The binder covered a patch of mixed character on an 8-oxo-dGTP diphosphatase from Paenibacillus. Target helices supplied a largely nonpolar stretch of isoleucine, alanine, proline and phenylalanine, while the neighbouring loops and strands added a histidine, a serine and several charged side chains. The binder was a 68-residue helical miniprotein that met this surface with its second and third helices.

Target sequence: MEESIKLYTVCLIVNDSRILLLNRQHDDYKGFIAPGGRIEFPESPIECAIREVQEETGLLVRNLKFKGLAEYMNPDKERYMIFNYITHDFEGTLIEDGREGKPEWVRIADISDIDMQENFKRRIPLFFKEGTFETHMNRYQEGMKEEHVIKM

Starting binder sequence: SKEELLKALIKKFEELADFVKDNDLTKEEKFAIAEYVEDIYEKYKDQLGDEFTNARGLAVYNIMVGLQ

Predicted complex (target, then binder):
Amino acid sequence: MEESIKLYTVCLIVNDSRILLLNRQHDDYKGFIAPGGRIEFPESPIECAIREVQEETGLLVRNLKFKGLAEYMNPDKERYMIFNYITHDFEGTLIEDGREGKPEWVRIADISDIDMQENFKRRIPLFFKEGTFETHMNRYQEGMKEEHVIKM
Amino acid sequence: SKEELLKALIKKFEELADFVKDNDLTKEEKFAIAEYVEDIYEKYKDQLGDEFTNARGLAVYNIMVGLQ
């Protein structure tokens, strides 16, 4: 089986004590996720991050800071590379419901109370630290199941 | 100076998060400490910009979620 590579973005939008998440109500998966999605040819990662935020939340974001790469490999030889951004600079009004769920401002203090993918939950503090990070999760090899922070 | 104030407040946030990590606190006790961090943040946020906002976010996350 040949390796496939999939490129995604995630953008953490910070409004004071809150971050913007999408409350998914899809049959396949429920819970909160960050705005983002697959990079489309021929856009750059940052163009993707801006486009996905606008499509999923209605907001226009600016001053995105690159925070790093999250890498995930699965048993099917699929490599996911996620470009992670943070911004405090946004304008506009949230849509009521989008394709990826309802956009909601969630207090950082309340994150332990909501259903969220554990890999993303663990990355949240890395967005707030100075510098960039790289994380690596190898689910391709048996016994290699934990995400590692390999750069800070 | 602003730089000195920022460093002092970040250190205070780190000390509060460390206190929570080092003690077996209830959720209500953790929330009270997180609210204290937020009160400090609100007092100084207009002077200090995005680095302070991020430092507050990290502290509140570490207090309430407990991951590093």
């Amino acid at each position: 089986m040949e390796e496939s590579i999939k490129l995604y973005t995630v953008c953490l939008i910070v409004n004071d004590s809150r971050i913007l998440l999408l409350n998914r109500q899809h049959d396949d998966y429920k819970g909160f996720i960050a705005p983002g999605g697959r990079i489309e040819f021929p856009e750059s990662p940052i163009e993707c991050a801006i486009r996905e935020v606008q499509e999923e939340t209605g907001l226009l974001v600016r001053n995105l800071k690159f925070k790093g790469l999250a890498e995930y490999m699965n048993p099917d030889k699929e490599r996911y590379m996620i470009f992670n951004y943070i911004t405090h600079d946004f304008e506009g009004t949230l849509i009521e419901d989008g394709r990826e769920g309802k956009p909601e401002w969630v207090r950082i203090a309340d994150i332990s109370d909501i259903d969220m993918q554990e890999n993303f939950k663990r990355r949240i503090p890395l967005f707030f630290k100075e510098g960039t990070f790289e994380t690596h999760m190898n689910r391709y090899q048996e016994g290699m199941k934990e995400e590692h922070v390999i750069k800070m | 100076s602003k730089e000195e104030l920022l460093k002092a407040l970040i250190k205070k946030f780190e000390e509060l998060a460390d206190f929570v990590k080092d003690n077996d606190l209830t959720k209500e006790e953790k929330f009270a400490i997180a609210e204290y961090v937020e009160d400090i943040y609100e007092k100084y946020k207009d002077q200090l910009g995005d680095e302070f906002t991020n430092a507050r976010g990290l502290a509140v996350y570490n207090i309430m979620v407990g991951l590093q």

Every structure here was computed, and each change in binding reflects how a structure prediction model rated the interface, with nothing measured.

In the starting design, the binder's third helix laid Leu58, Val60, Tyr61, Met64 and Val65 across the nonpolar stretch. The binder's Tyr41, Glu42, Lys45 and Arg56 gathered around the target's Asp16. Each variant made one replacement in the running best, which at first was the starting design.

Asn54Asp, in the binder's third helix, came out behind in the prediction and was dropped. Both side chains hydrogen-bonded to the target's His88 and lay against its Phe128, so the contacts alone did not explain the loss. Aspartate has nearly the shape of asparagine but carries a charge, which may have been costly to shield from water beside an aromatic ring.

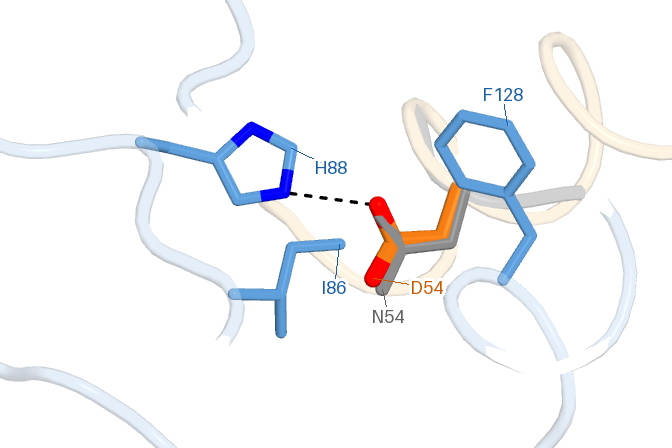
Asn54Asp near the target's Ile86, His88 and Phe128, with the old side chain in gray, the new one in orange and target residues in blue. Only one of the repeated predictions is pictured each time, with dashes for its possible hydrogen bonds; a bond that most other predictions lack is treated as absent in the text.

Phe31Met, in the second helix, made the binder less likely to bind, by the model, and Phe31 stayed. The ring had only grazed the target's Arg107 and Ala109, and the more flexible methionine found no lasting contact. So faint an interaction offered little explanation for the setback.

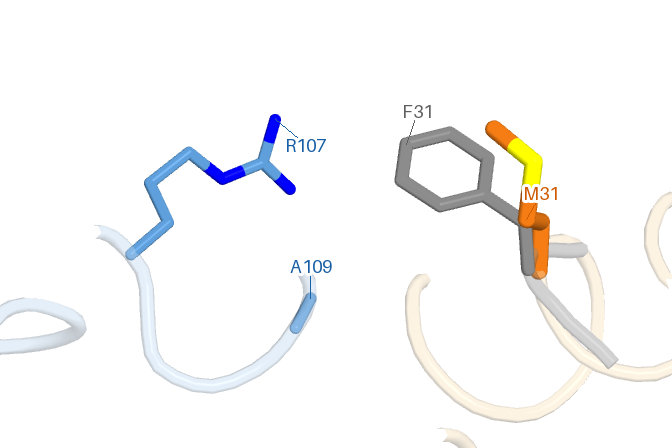
Phe31Met beside the target's Arg107 and Ala109.

Glu51Gln, in the third helix, came out ahead in the prediction and became the running best. The glutamate had rested against the target's Glu130, bringing negative charges close together. Glutamine kept that contact with a neutral side chain of similar size, so the gain probably came from relieving the repulsion.

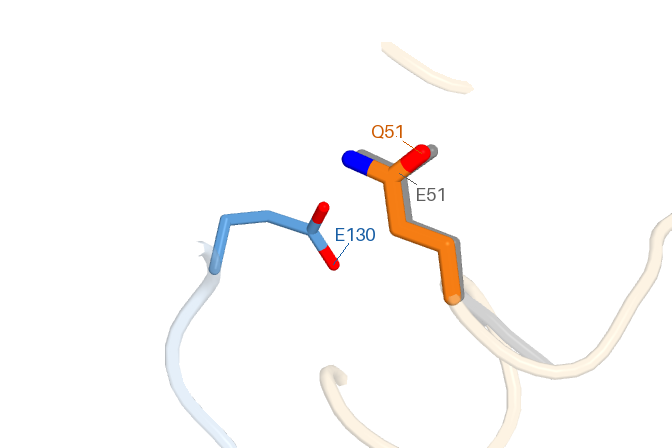
Glu51Gln with the target's Glu130.

With Asp50Glu, one position earlier, the binder was more likely to bind, by the model, and this replacement was carried forward too. Old and new side chains both leaned on the target's His88, and no new partner appeared. Glutamate has an extra methylene group and suits a helix better than aspartate does, either of which might have helped.

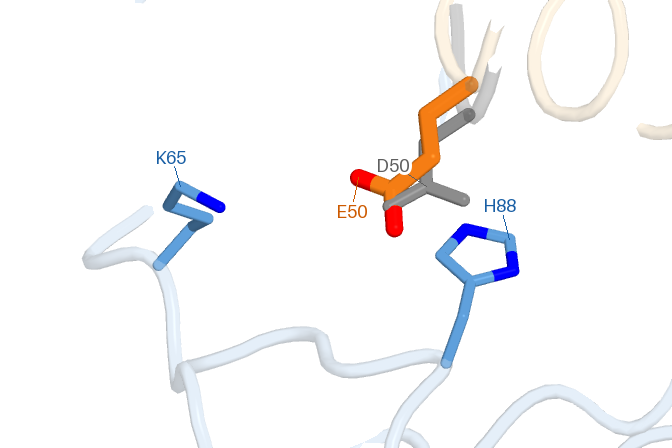
Asp50Glu near the target's Lys65 and His88.

Arg56Met, also in the third helix, came out far ahead in the prediction and joined the running best. Arginine had formed a salt bridge with the target's Asp16, hydrogen-bonded to that residue's backbone and touched Ser17. Methionine kept only the Ser17 contact. Elsewhere, the binder's Phe31 settled against the target's Arg107 and Ala109, and its Glu38 reached Ser17, while Gln51 stopped packing against Glu130.

A plausible reading was that the bulky, charged arginine had cost more to bury than its polar bonds repaid, and that the smaller, nonpolar methionine let the second helix sit closer to the target.

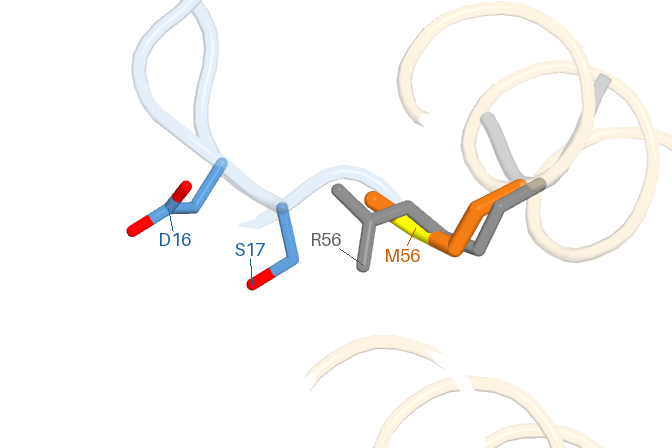
Arg56Met at the target's Asp16 and Ser17.

Leu67Trp, in the loop at the binder's C-terminal end, left the prediction about level and was not kept. Neither leucine nor tryptophan held a lasting contact with the target, so the large ring added nonpolar surface without finding a partner for it.

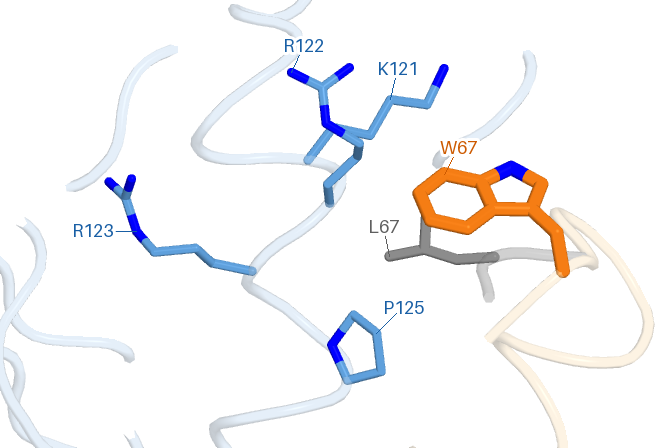
Leu67Trp with the target's Lys121, Arg122, Arg123 and Pro125.

After Phe31Ala the binder was about as likely to bind as before, by the model, and the running best stood. Alanine gave up the ring's packing on the target's Arg107 and Ala109, and the binder's Val65 lost touch with Ser112. The ring therefore seemed dispensable here. Methionine at this position had been tried in an earlier background, and the contacts did not show why it fared differently.

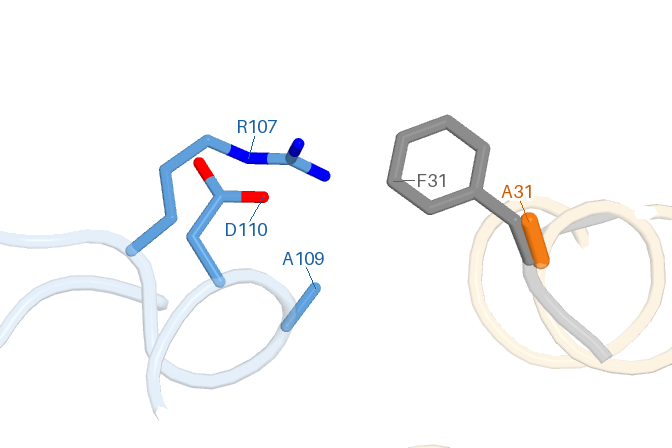
Phe31Ala beside the target's Arg107, Ala109 and Asp110.

Gly57Trp, in the third helix, fell far behind in the prediction and was discarded. Glycine had only brushed the target's Ile108 and Phe128. Tryptophan pressed against both, as well as Val14, Ser17, Arg18, Ile19 and Ile111, and hydrogen-bonded to the backbone of Asp16. The binder's Met56 and Tyr61 gained contact with Ile108, but its Phe31 left Arg107 and its Glu38 left Ser17.

The ring was probably too large for the space, disturbing the fit of the helices around it. Where a helix already lies close to its target, added contacts can be a sign of crowding.

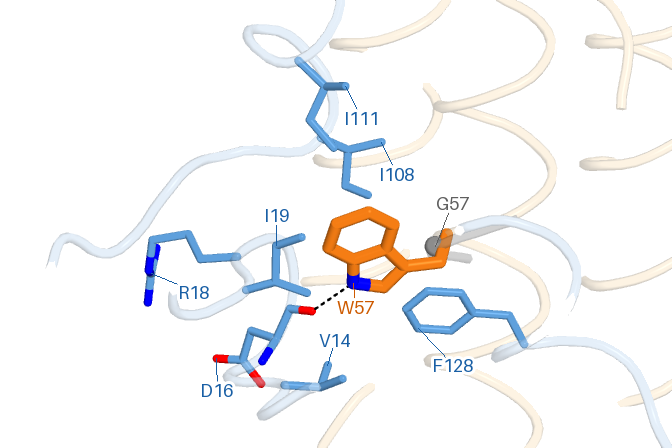
Gly57Trp among the target's Val14, Asp16, Arg18, Ile19, Ile108, Ile111 and Phe128.

Glu50Leu came out roughly even in the prediction, so the glutamate remained. Leucine rested on the target's His88 just as glutamate had. This suggested that the position had no need of a negative charge, and that a helix-friendly side chain able to touch the histidine was enough.

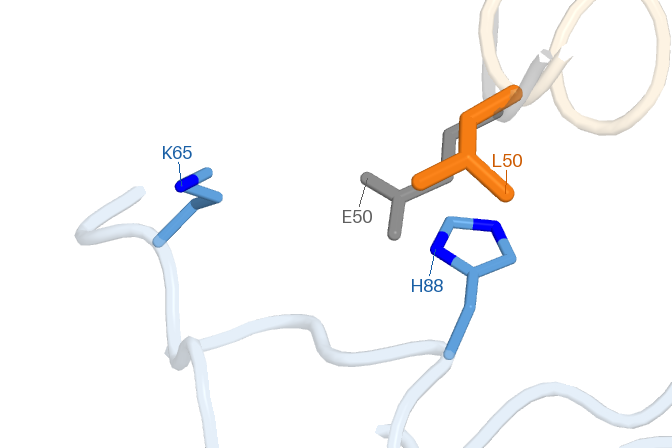
Glu50Leu near the target's Lys65 and His88.

By the model, Glu35Lys in the second helix made binding neither more nor less likely, and it was set aside. Glutamate had been in marginal contact with the target's Arg107, and lysine had no consistent partner. Reversing a charge near an arginine could be expected to hurt, but this pair was apparently too loosely associated for it to matter.

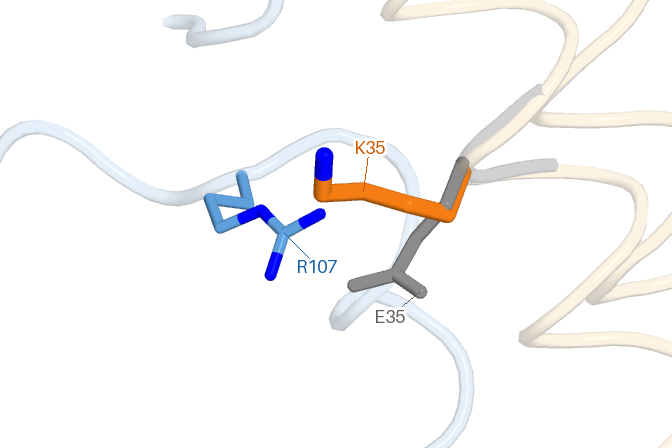
Glu35Lys with the target's Arg107.

Glu42Gln, further along that helix, finished about level in the prediction and was not adopted. It removed a negative charge close to the target's Asp16, leaving a glutamine that only skimmed that residue. The same chemistry had helped at position 51. Here the binder's Lys45, already paired with Asp16, may have been offsetting the repulsion.

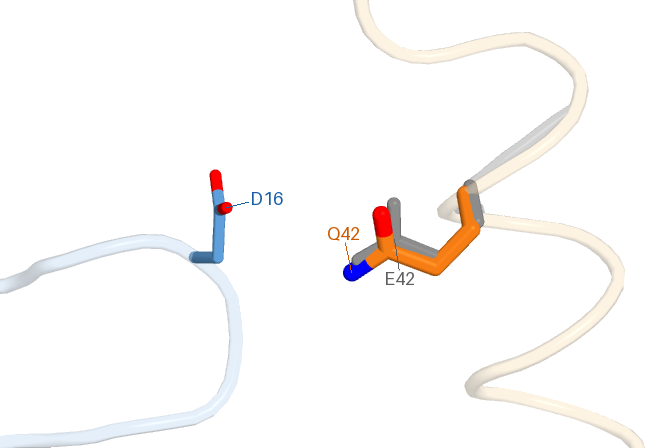
Glu42Gln with the target's Asp16.

Gln51Asn left the binder about equally likely to bind, by the model, and Gln51 was retained. In the running best, glutamine hydrogen-bonded to the target's Glu130, whereas the shorter asparagine made no stable contact. Losing the bond at no evident cost supported the idea that the earlier gain had come from removing the negative charge.

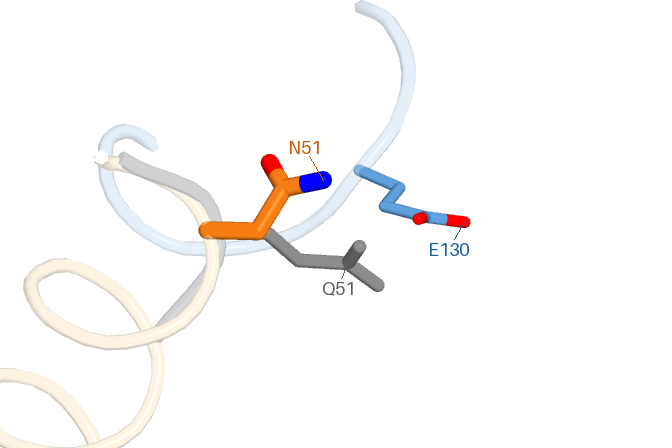
Gln51Asn with the target's Glu130.

Lys27Arg, in the second helix, brought no real change in the prediction and was not taken up. Both residues formed a salt bridge with the target's Asp113. Either positive group seemed to serve, although this exchange could not show how much the bridge itself was worth.

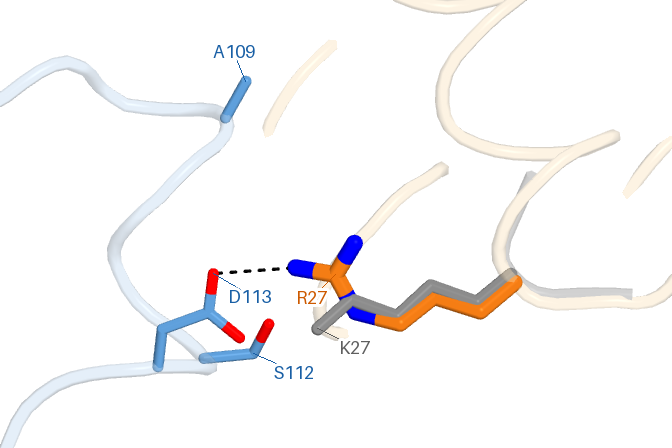
Lys27Arg near the target's Ala109, Ser112 and Asp113.

With Leu67Ile the prediction held about steady, and leucine stayed. Moving the side chain's branch closer to the backbone changed its shape, but isoleucine did not engage the target either.

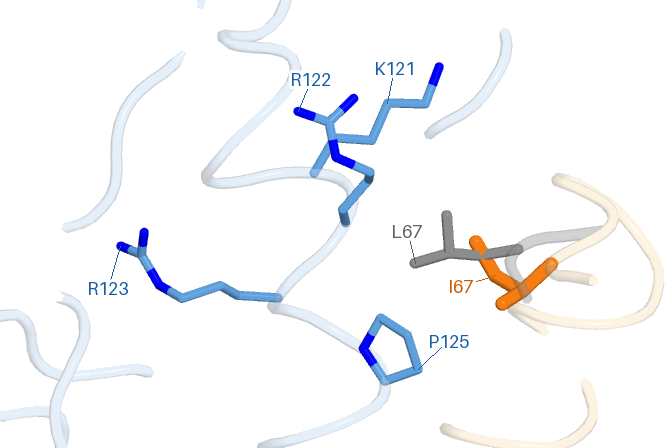
Leu67Ile with the target's Lys121, Arg122, Arg123 and Pro125.

Leu67Met was about as likely to bind as the running best, by the model, and did not displace it. The flexible, unbranched methionine also lacked a lasting contact. Aromatic, branched and linear side chains had now behaved alike, as would be expected of a position outside the working interface.

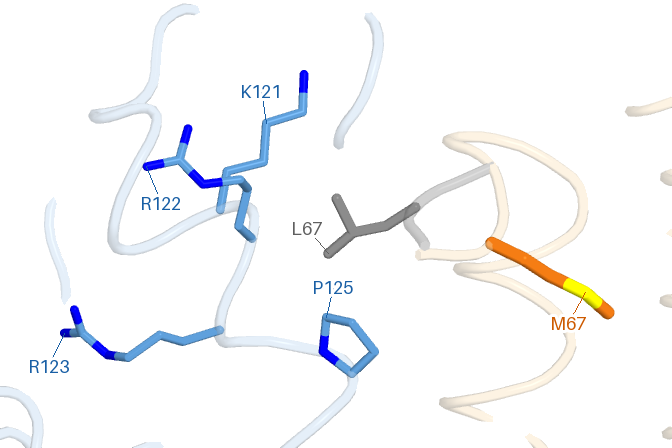
Leu67Met with the target's Lys121, Arg122, Arg123 and Pro125.

Lys45Ser, in the second helix, came out on a par with the running best in the prediction and was not kept. Lysine had lain against the target's Asp16 and formed a salt bridge with it, and serine did neither. The binder's Glu42 also ceased to sit close to Asp16, so a lost attraction and a lost repulsion may have cancelled.

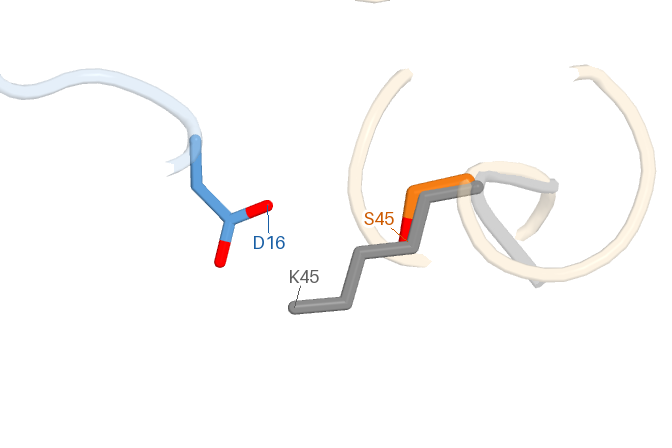
Lys45Ser with the target's Asp16.

For Lys45Arg, the model found binding about as likely as before, and lysine remained. Arginine preserved both the packing and the salt bridge with the target's Asp16. The binder's Met56 gained a contact with that aspartate, and its Glu42 was again no longer close to it. Since even these changes brought no benefit, the simpler inference was that the charges around position 45 had little influence.

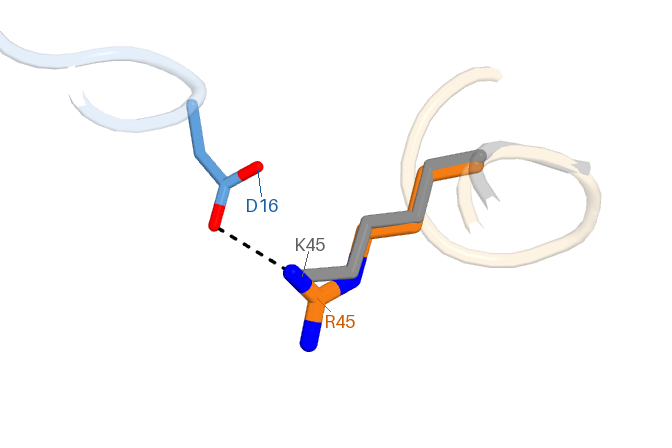
Lys45Arg with the target's Asp16.

Glu50Met ended up about even in the prediction, leaving the running best unchanged. Methionine lay against the target's His88, as every residue tried here had. Glutamate, leucine and methionine all favor helices more than the original aspartate, which could explain their similar showing despite their different polarity.

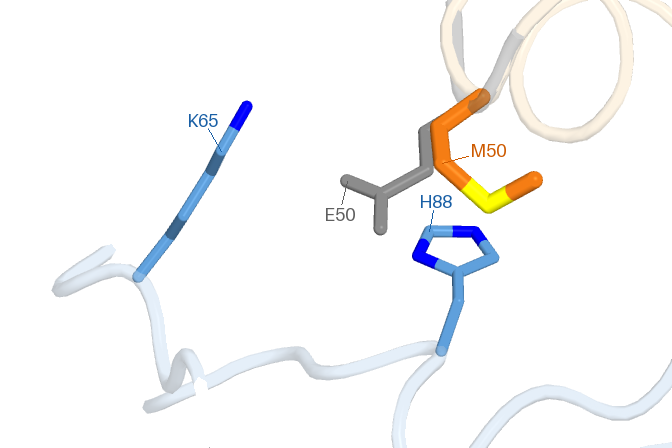
Glu50Met near the target's Lys65 and His88.

The best design overall combined Asp50Glu, Glu51Gln and Arg56Met, all in the third helix. It came out far ahead of the starting design in the prediction, and the model was confident of its interface.

Final binder sequence: SKEELLKALIKKFEELADFVKDNDLTKEEKFAIAEYVEDIYEKYKDQLGEQFTNAMGLAVYNIMVGLQ

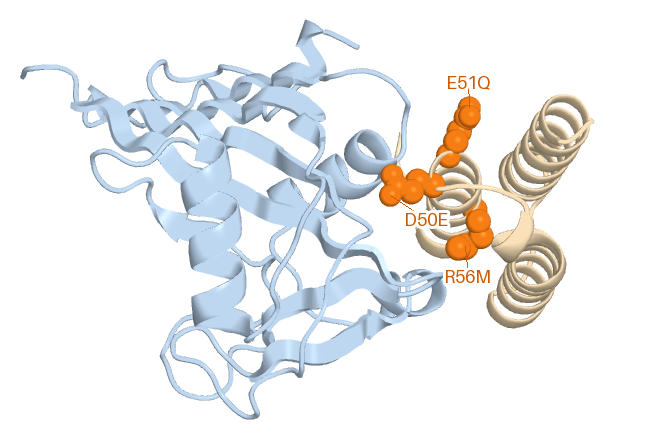
The whole final complex, with the target in pale blue, the binder in pale orange and the side chains that differ from the start as orange spheres.

The predictions favored a binder whose third helix lay close along the target's nonpolar stretch. In the final structure, the binder's Leu58 met the target's Pro125 and Lys129, Val60 met Ile108 and Ala109, Met64 met Ala109, and Val65 met Ile111 and Ser112. The binder's Tyr61 covered Ile111, Ile124 and Pro125 and hydrogen-bonded to the backbone of Lys121. These nonpolar and aromatic residues appeared to carry the interface, though none was varied.

Among the binder positions tested, the model preferred methionine to arginine at 56, beside the target's Ser17, and glycine to tryptophan at 57, where room seemed scarce. It favored neutral asparagine at 54, against His88 and Phe128, a neutral amide at 51, facing Glu130, and glutamate, leucine or methionine at 50, on His88. Positions 27, 35, 42, 45 and 67 tolerated the replacements tried without gaining from them, and position 31 accepted alanine once Met56 was in place.

The features to avoid, on these predictions, were bulk at 57, arginine at 56, an acidic side chain at 51 or 54, aspartate at 50 and, at least in the starting background, methionine at 31. Close fit and freedom from poorly placed charges seemed to count for more on this surface than salt bridges to the target's Asp16.